A binder for this site on CcmA, a cell shape determination protein from Xanthomonadaceae, faced a mixed chemical problem. The edge of a β-strand offered backbone groups for hydrogen bonding, while the side chains around it ranged from nonpolar to charged. All structures and outcomes described here came from model predictions, and none was measured in an experiment.

Target sequence: MFKNKPNLPEGQVDTLIGPQVVIHGDLHFSGGLYVEGRVVGKVHAEDGAKAVLTLADGGSVEGEIRAPVVVINGRVEGDVHSGERLELAPKARVDGNVYYKVVEMAAGSRLSGRLLHVESAAQAAELPDGDERVDFASVVG

Starting minibinder, 64 residues: GSMSADLPEYGISLKAEIEDKGDEPPSMKLEPKGPPDSPEAEKKFKELSDKFIKAFEDYVKANQ

Folding the sequences together gives this model.
Amino acid sequence: MFKNKPNLPEGQVDTLIGPQVVIHGDLHFSGGLYVEGRVVGKVHAEDGAKAVLTLADGGSVEGEIRAPVVVINGRVEGDVHSGERLELAPKARVDGNVYYKVVEMAAGSRLSGRLLHVESAAQAAELPDGDERVDFASVVG
Amino acid sequence: GSMSADLPEYGISLKAEIEDKGDEPPSMKLEPKGPPDSPEAEKKFKELSDKFIKAFEDYVKANQ
């Protein structure tokens, strides 16, 4: 068992996408997914599943993320739909709209896009894409 | 620390908690309630969340 998991992922890790993996296509998952590589496509938790996506520092997603719990340490270019909890770690960079129920933002994280509250992931999917931007500029501590 | 605001005429509220352990970058947790149900409520909610985000940014700058 590895002891040096970056940013202590939420819960159990069932699937690891290593840093040398590049995926062109959609991922559907349940349980804990830890992504260190690059995904060009959608990363969607199965409907009704307990799921946690953790995007590692150095990992990236170009496309849509949809999961109840999402922890971002790397880069996302696209929209994020998090129906339970979203965490933006200090190195997180999101360029797109974020639909969230509860969010935790660390100093240093950046979002270029709309930060929109919804009560559930289903409600987030019904909202139109926004035309406003929120930049949460990093602060050097 | 924590911040909270209620806008009962719009049926929304926002709570924020700042966690600063000193050995990690500070973070702010936003916990809204009552999704906005009108364009006016959406505007007010955005103004409120922007204020809380600004307050967090000011906190981080002041405590660097």
């Amino acid at each position: 068992m590895f002891k040096n998991k970056p940013n202590l992922p939420e819960g159990q890790v069932d699937t690891l996408i290593g840093p040398q993996v590049v995926i062109h296509g959609d991922l559907h998952f349940s349980g804990g997914l830890y992504v260190e590589g690059r995904v060009v496509g959608k990363v969607h938790a199965e409907d009704g599943a307990k799921a946690v996506l953790t995007l590692a520092d150095g990992g990236s997603v170009e496309g849509e993320i949809r999961a109840p719990v999402v922890v971002i340490n790397g880069r996302v270019e696209g929209d994020v739909h998090s129906g339970e909890r979203l965490e933006l770690a200090p190195k997180a960079r999101v360029d797109g709209n974020v639909y969230y129920k509860v969010v935790e933002m660390a100093a240093g994280s950046r979002l270029s896009g709309r930060l929109l509250h919804v009560e559930s992931a289903a409600q987030a999917a019904e909202l139109p894409d926004g035309d406003e931007r929120v930049d949460f500029a990093s602060v050097v501590g | 620390g924590s911040m909270s605001a209620d806008l009962p005429e719009y049926g929304i509220s926002l709570k924020a908690e700042i966690e600063d352990k000193g050995d990690e970058p500070p973070s702010m947790k936003l916990e809204p309630k009552g999704p906005p149900d009108s364009p006016e409520a959406e505007k007010k909610f955005k103004e409120l969340s922007d204020k809380f985000i600004k307050a967090f940014e000011d906190y981080v700058k002041a405590n660097q």

In the starting model, the binder's third strand and the loop before it ran along the target's edge, with binder P26, M28 and L30 hydrogen-bonded, backbone to backbone, to target A107, M105 and V103. The binder's helix lay alongside, reaching from target H117 to A107. Each candidate was made from the best design so far, called the parent, and compared with it.

The change M28E was predicted to weaken binding. Binder M28 sat in the third strand, paired with target M105, and the glutamate version could not be placed reliably on the target. Glutamate has the same backbone groups as methionine, so the likely problem was its side chain, a charge that would be costly to shield from water in a largely nonpolar setting.

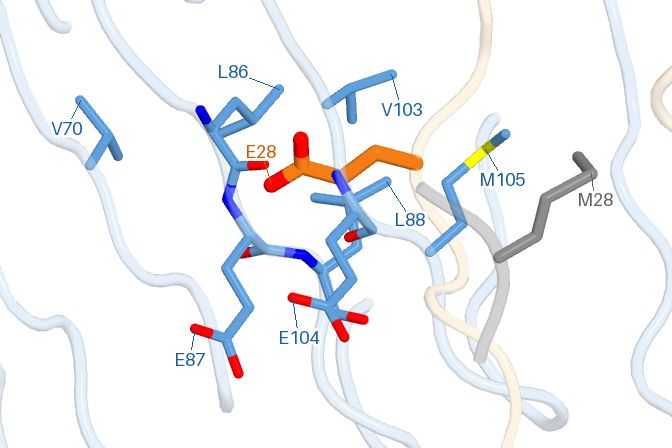
Binder M28E overlaid on the parent's pose, with the old side chain gray, the new one orange, and target residues including V103, E104 and M105 blue. Throughout, dashed lines are the polar contacts of just the one model drawn; a bond that most other predictions lack is treated as absent in the text.

F45W, in the helix, was predicted to impair binding. The parent's phenylalanine rested against target H117, whereas the tryptophan candidate had no dependable docked arrangement. Both side chains are aromatic, which suggested that the larger size or different shape of the indole suited this spot poorly.

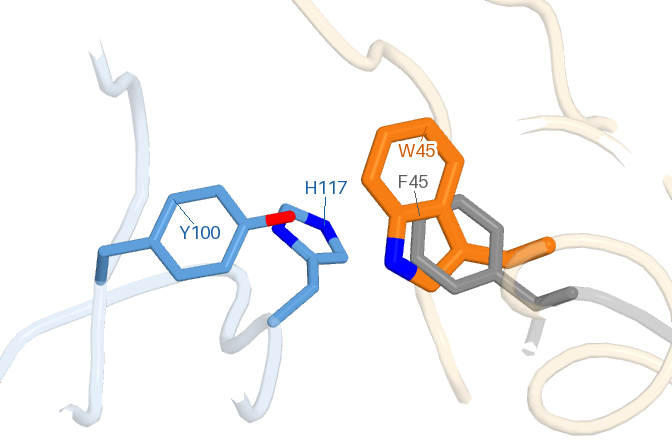
Binder F45W beside target Y100 and H117.

With V60K, near the end of the helix, binding was predicted to weaken. Binder V60 had made a small nonpolar contact with target A107, and with lysine the binder's placement became uncertain. An alanine methyl offers nothing to a positive charge, so the compact valine was plausibly the better match. The starting design remained the parent.

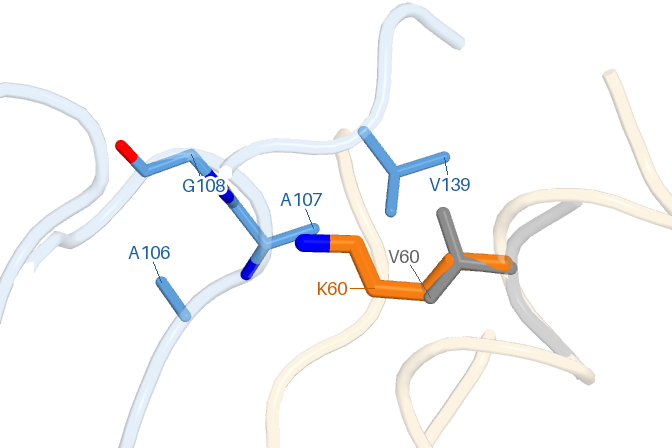
Binder V60K overlaid on the parent's pose, near target A106, A107, G108 and V139.

E19K, E42F and K46E together were predicted to strengthen binding. In the second strand, binder E19 had sat close to the like charge of target E104, and lysine turned this into a salt bridge. Neither helix position had touched the target consistently before. Now binder F42 lay against target L127, while binder E46 formed a salt bridge with target R114 and leaned on L116. Complementary charges and added nonpolar contact probably contributed, though the credit could not be divided. All three changes were carried forward.

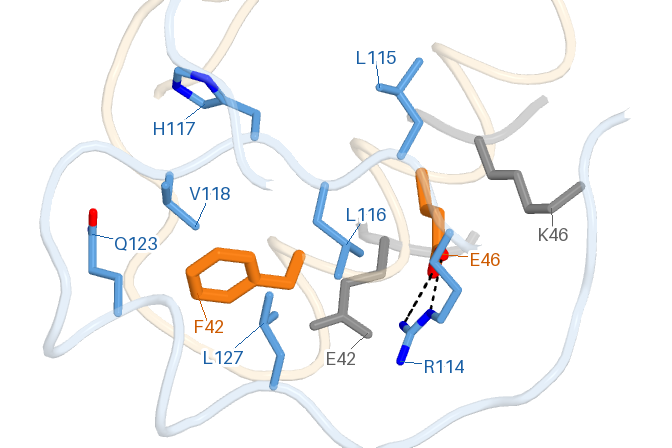
Binder K46E and E42F with target residues including R114, L116 and L127.

The combination of D6E, P32A and V60K was predicted to impair binding severely. In the parent, binder D6 in the first strand had no lasting target contact, P32 in the third strand nestled against target Y100 and H117, and V60 met target A107 and V140. The candidate gave no trustworthy complex. V60K had already been unfavorable alone, and removing the proline ring may have added to the damage.

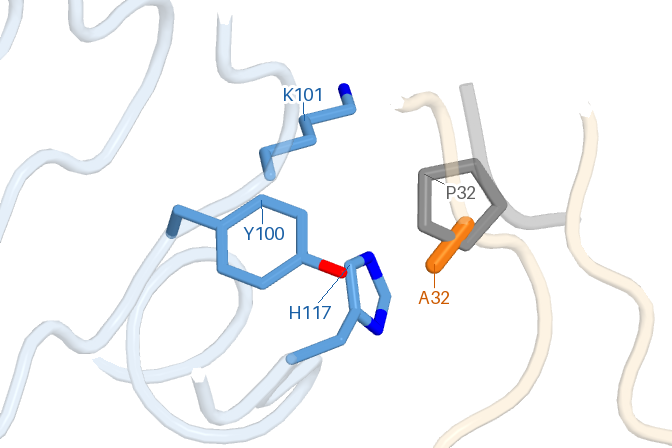
Binder P32A with target Y100, K101 and H117.

F42Y with F56W, both in the helix, left predicted binding about the same. Binder residue 42 exchanged target L127 for F136, and W56 spread across target M105, A106 and A107, where phenylalanine had reached only A107. Elsewhere, binder P26 and M28 gained packing against target A107 and M105, while binder L30 and I53 lost theirs against M105 and F136. Gains and losses may have cancelled, and neither change was kept.

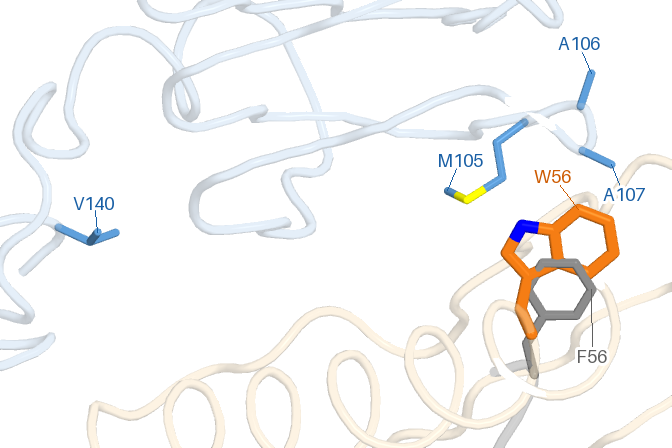
Binder F56W with target M105, A106 and A107.

E57L made little difference to predicted binding. This helix glutamate had touched target V139, and the leucine met target F136 in a shifted pose. Leucine is a natural partner for an aromatic ring, but trading one contact on the target's tail for another apparently brought no net benefit. The parent kept E57.

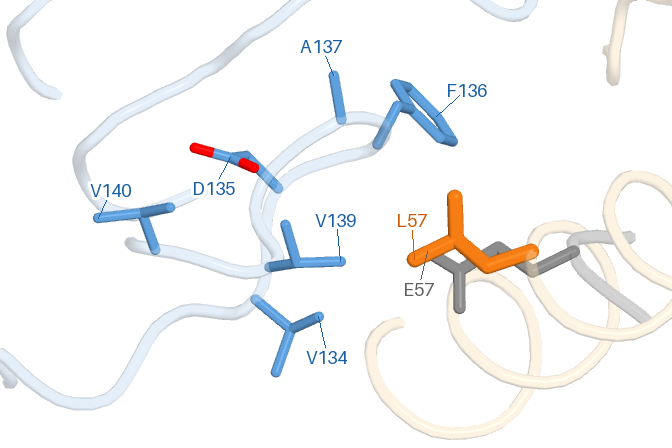
Binder E57L with target tail residues including F136, V139 and V140.

F56G was predicted to weaken binding. The binder's ring had covered target A107, and without it the model could not settle on a docked position. Glycine removes the packing surface and also tends to destabilize helices. Either effect would fit the earlier tolerance of tryptophan here.

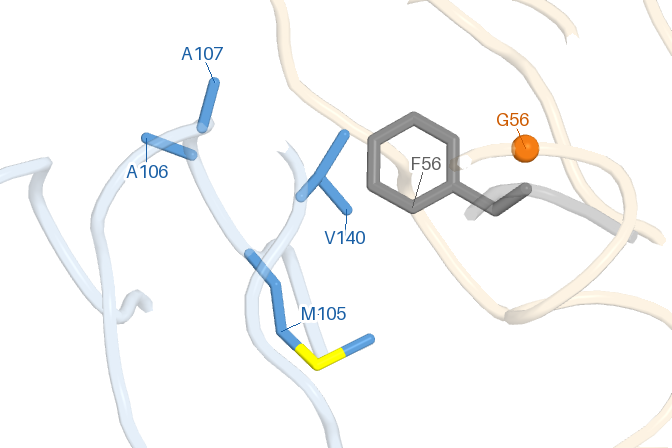
Binder F56G with target M105, A106, A107 and V140.

P36A, in the loop between the third strand and the helix, was predicted to improve binding. Binder P36 had made a backbone hydrogen bond to target Q123, which the alanine only grazed. The pose moved, and binder P35, F42 and I53 lost their packing against target E119, L127 and F136, respectively. These losses did not explain the gain, although a less rigid loop may have let the binder seat differently. This candidate became the parent.

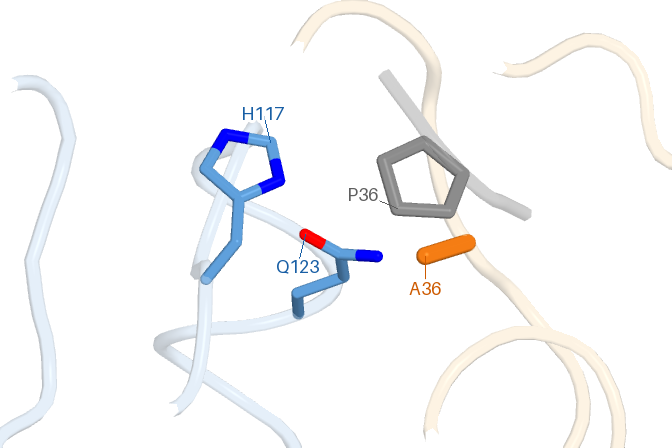
Binder P36A near target H117 and Q123.

M28W was predicted to weaken binding greatly. The parent's backbone pairing with target M105 gave way to a complex too uncertain to interpret. Tryptophan is largely nonpolar, so hydrophobicity alone seemed insufficient at this strand position, and its broad, rigid ring probably did not fit where methionine could bend.

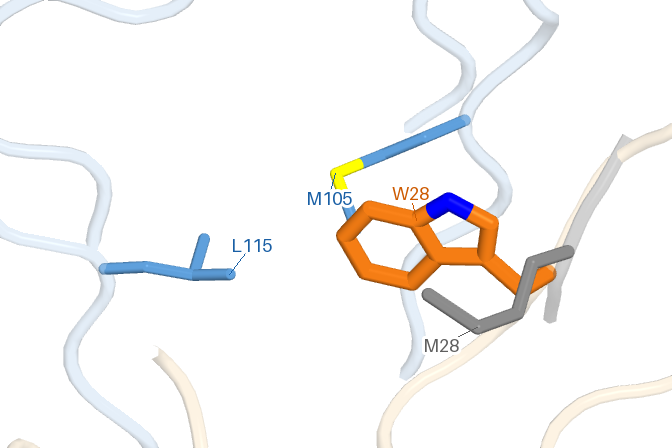
Binder M28W overlaid on the parent's pose, with target M105 and L115.

A candidate carrying S27V, G34N and A36L was predicted to impair binding sharply. Binder S27, in the third strand, had hydrogen-bonded to target E104 and packed against E104 and A106. In the binder's loop, G34 had only brushed target H117 and E119, as A36 had Q123. No reliable placement emerged afterward. Valine lacks serine's hydroxyl, and the bulkier loop residues may have restricted the turn, but these effects were not separated.

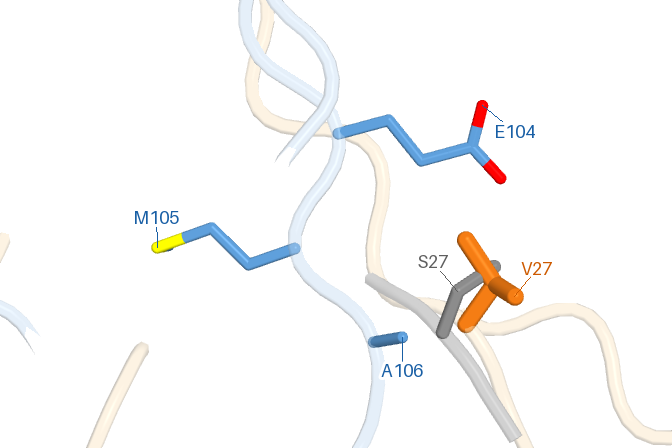
Binder S27V overlaid on the parent's pose, with target E104, M105 and A106.

For M28F, the prediction was weaker binding. The backbone hydrogen bond from binder residue 28 to target M105 survived, though the pose shifted, so the contacts gave no direct explanation. With glutamate, tryptophan and phenylalanine all unfavorable, the simplest inference was that this position preferred a side chain both nonpolar and flexible.

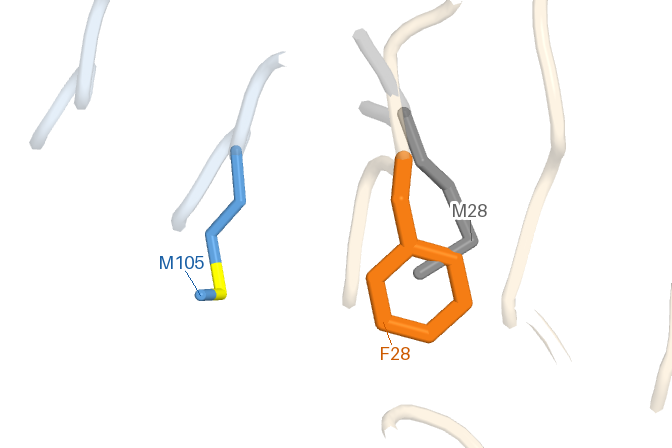
Binder M28F beside target M105.

Together, S27A, P32V and E46K were predicted to weaken binding by a wide margin. Each replaced an engaged binder residue: S27 had bonded to target E104, P32 had rested on Y100 and H117, and E46 had paired with R114 while touching L116. The candidate's own contacts could not be assigned with confidence. Lysine near target R114 would be expected to repel, but the missing hydroxyl and proline ring were also possible causes.

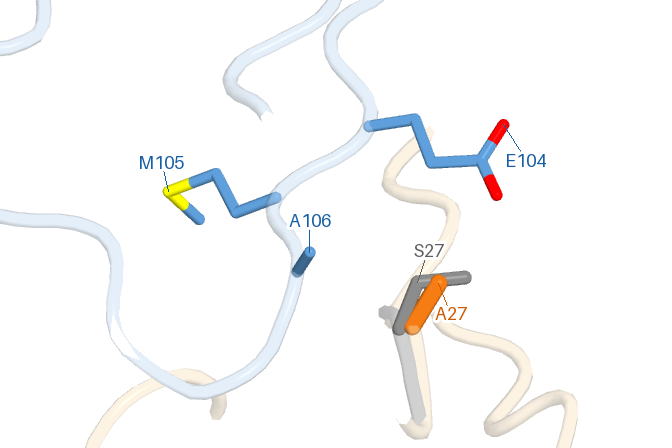
Binder S27A overlaid on the parent's pose, with target E104, M105 and A106.

L14M, in the second strand, was predicted to strengthen binding. Leucine had made no persistent contact with the target, whereas methionine just reached target Y100 and the pose adjusted. So faint a contact was a thin explanation, and the unbranched side chain may also have eased packing within the binder. M14 was carried forward.

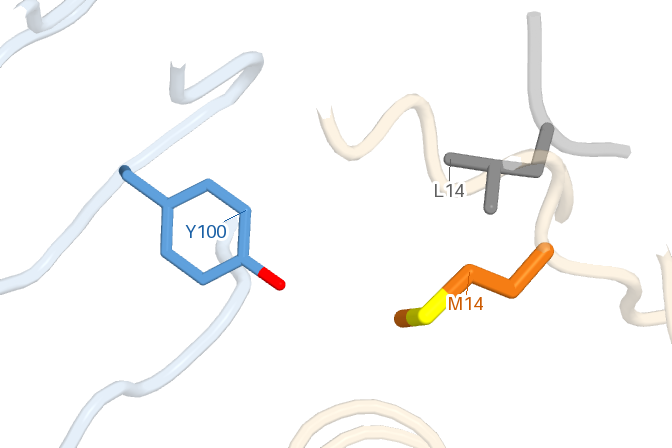
Binder L14M near target Y100.

Pairing A36V with K51M was predicted to improve binding. In the current parent, binder A36 had a backbone hydrogen bond to target Q123. Valine retained it, added a backbone bond to target E119 and packed against that residue, while binder I53 gained contact with target L115. Binder position 51, in the helix, had no regular target contact as either lysine or methionine. The visible gains centered on the loop, but an indirect contribution from M51 could not be excluded. Both changes entered the parent.

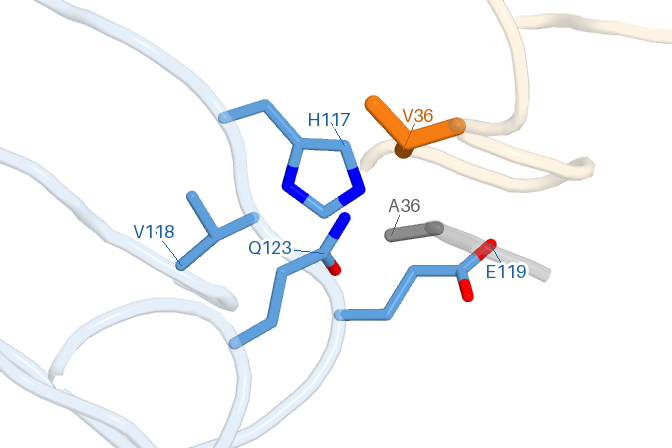
Binder A36V with target H117, V118, E119 and Q123.

The set P32A, V36E and K43E was predicted to impair binding heavily. Binder A32 stayed against target H117 and made a backbone hydrogen bond to it, but no longer reached Y100. Binder E36 still touched target E119 and bonded to S120, yet lost the backbone bonds to E119 and Q123. Helix position 43 remained out of contact. As the pose shifted, binder E31 met target V102 and binder I53 left target L115. Uncovering the tyrosine and bringing an acid beside target E119 were both plausible costs.

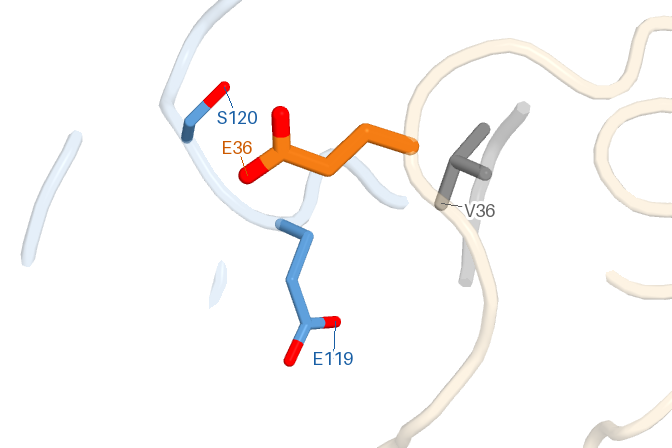
Binder V36E with target E119 and S120, the parent overlaid on the candidate's pose.

With S27A, P32D and E47Q, binding was predicted to weaken greatly. Binder A27 kept its packing against target E104 and A106 but lost the hydrogen bond. Binder D32 both touched and hydrogen-bonded to target Y100 and H117, and helix position 47 stayed clear of the target. In the altered pose, binder E31 reached target V102, and binder F45 reached Y100 and L116. However, binder P26 and K29 lost packing against target A107 and E104, and binder V36 lost its backbone bond to E119. The new bonds perhaps failed to repay the cost of partly burying an aspartate, though that change was not tested alone.

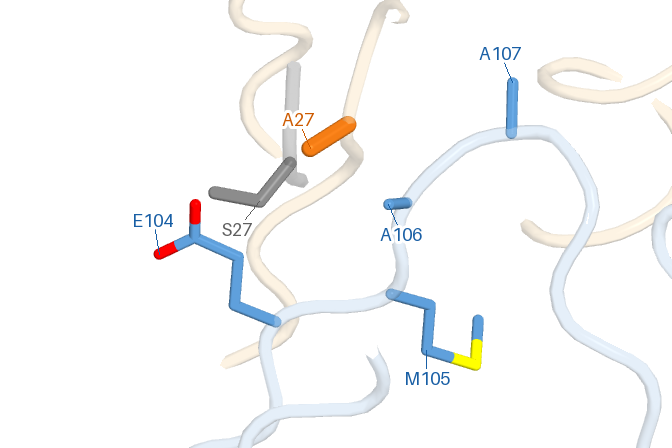
Binder S27A with target E104, M105, A106 and A107.

I53L, in the helix, was predicted to strengthen binding. Isoleucine had touched target M105 and L115, whereas leucine touched only M105, and binder L30 gained contact with target Y100. Moving the side-chain branch away from the backbone generally suits a helix, and it may have let neighboring residues pack more comfortably. The change was kept.

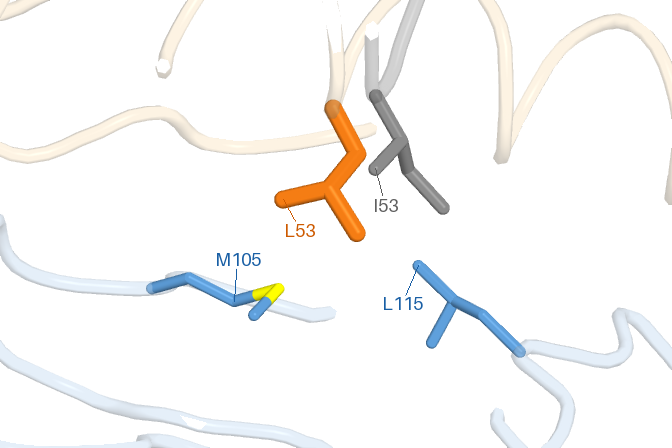
Binder I53L with target M105 and L115.

That candidate was the best overall, and it was predicted to bind far better than the starting design, with a confidently modelled interface. It carried L14M, E19K, P36V (by way of alanine), E42F, K46E, K51M and I53L.

Final sequence: GSMSADLPEYGISMKAEIKDKGDEPPSMKLEPKGPVDSPEAFKKFEELSDMFLKAFEDYVKANQ

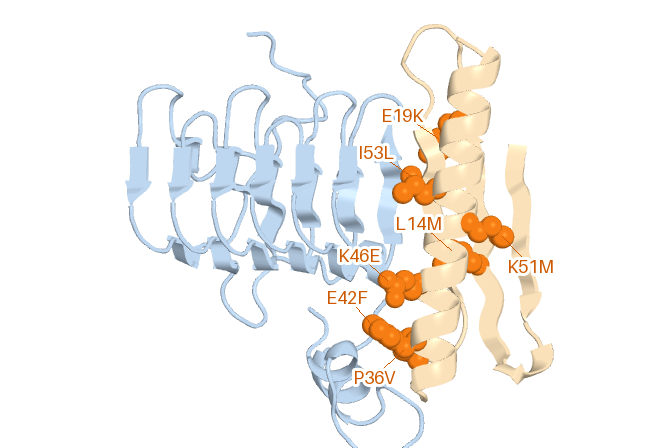
The whole final complex, with the target pale blue, the binder pale orange, and side chains that differ from the start as orange spheres.

The predictions favored a binder that paired with the target's strand edge, joining the backbones of binder P26, M28 and L30 to target A107, M105 and V103. Along that stretch they preferred flexible methionine at 28, and the best designs kept serine at 27 for target E104 and proline at 32 for target Y100 and H117. Every candidate that replaced S27 or P32 fared far worse, though always in company with other changes. Complementary charges, introduced together with F42, flanked the strand: binder K19 faced target E104, and binder E46 faced target R114.

On the binder's helix, the favored surface was mostly nonpolar, with F42 against target L116 and A137, F45 against H117, L53 against M105, and an aromatic residue at 56 and valine at 60 over A107. Binder S49 added a hydrogen bond to target Y100, and V36 held the loop against target E119 and Q123. The predictions argued against glutamate or aromatic rings at binder position 28, tryptophan at 45, glycine at 56 and lysine at 60. Less directly, they also disfavored acids at 32 or 36, and like charges facing target E104 or R114.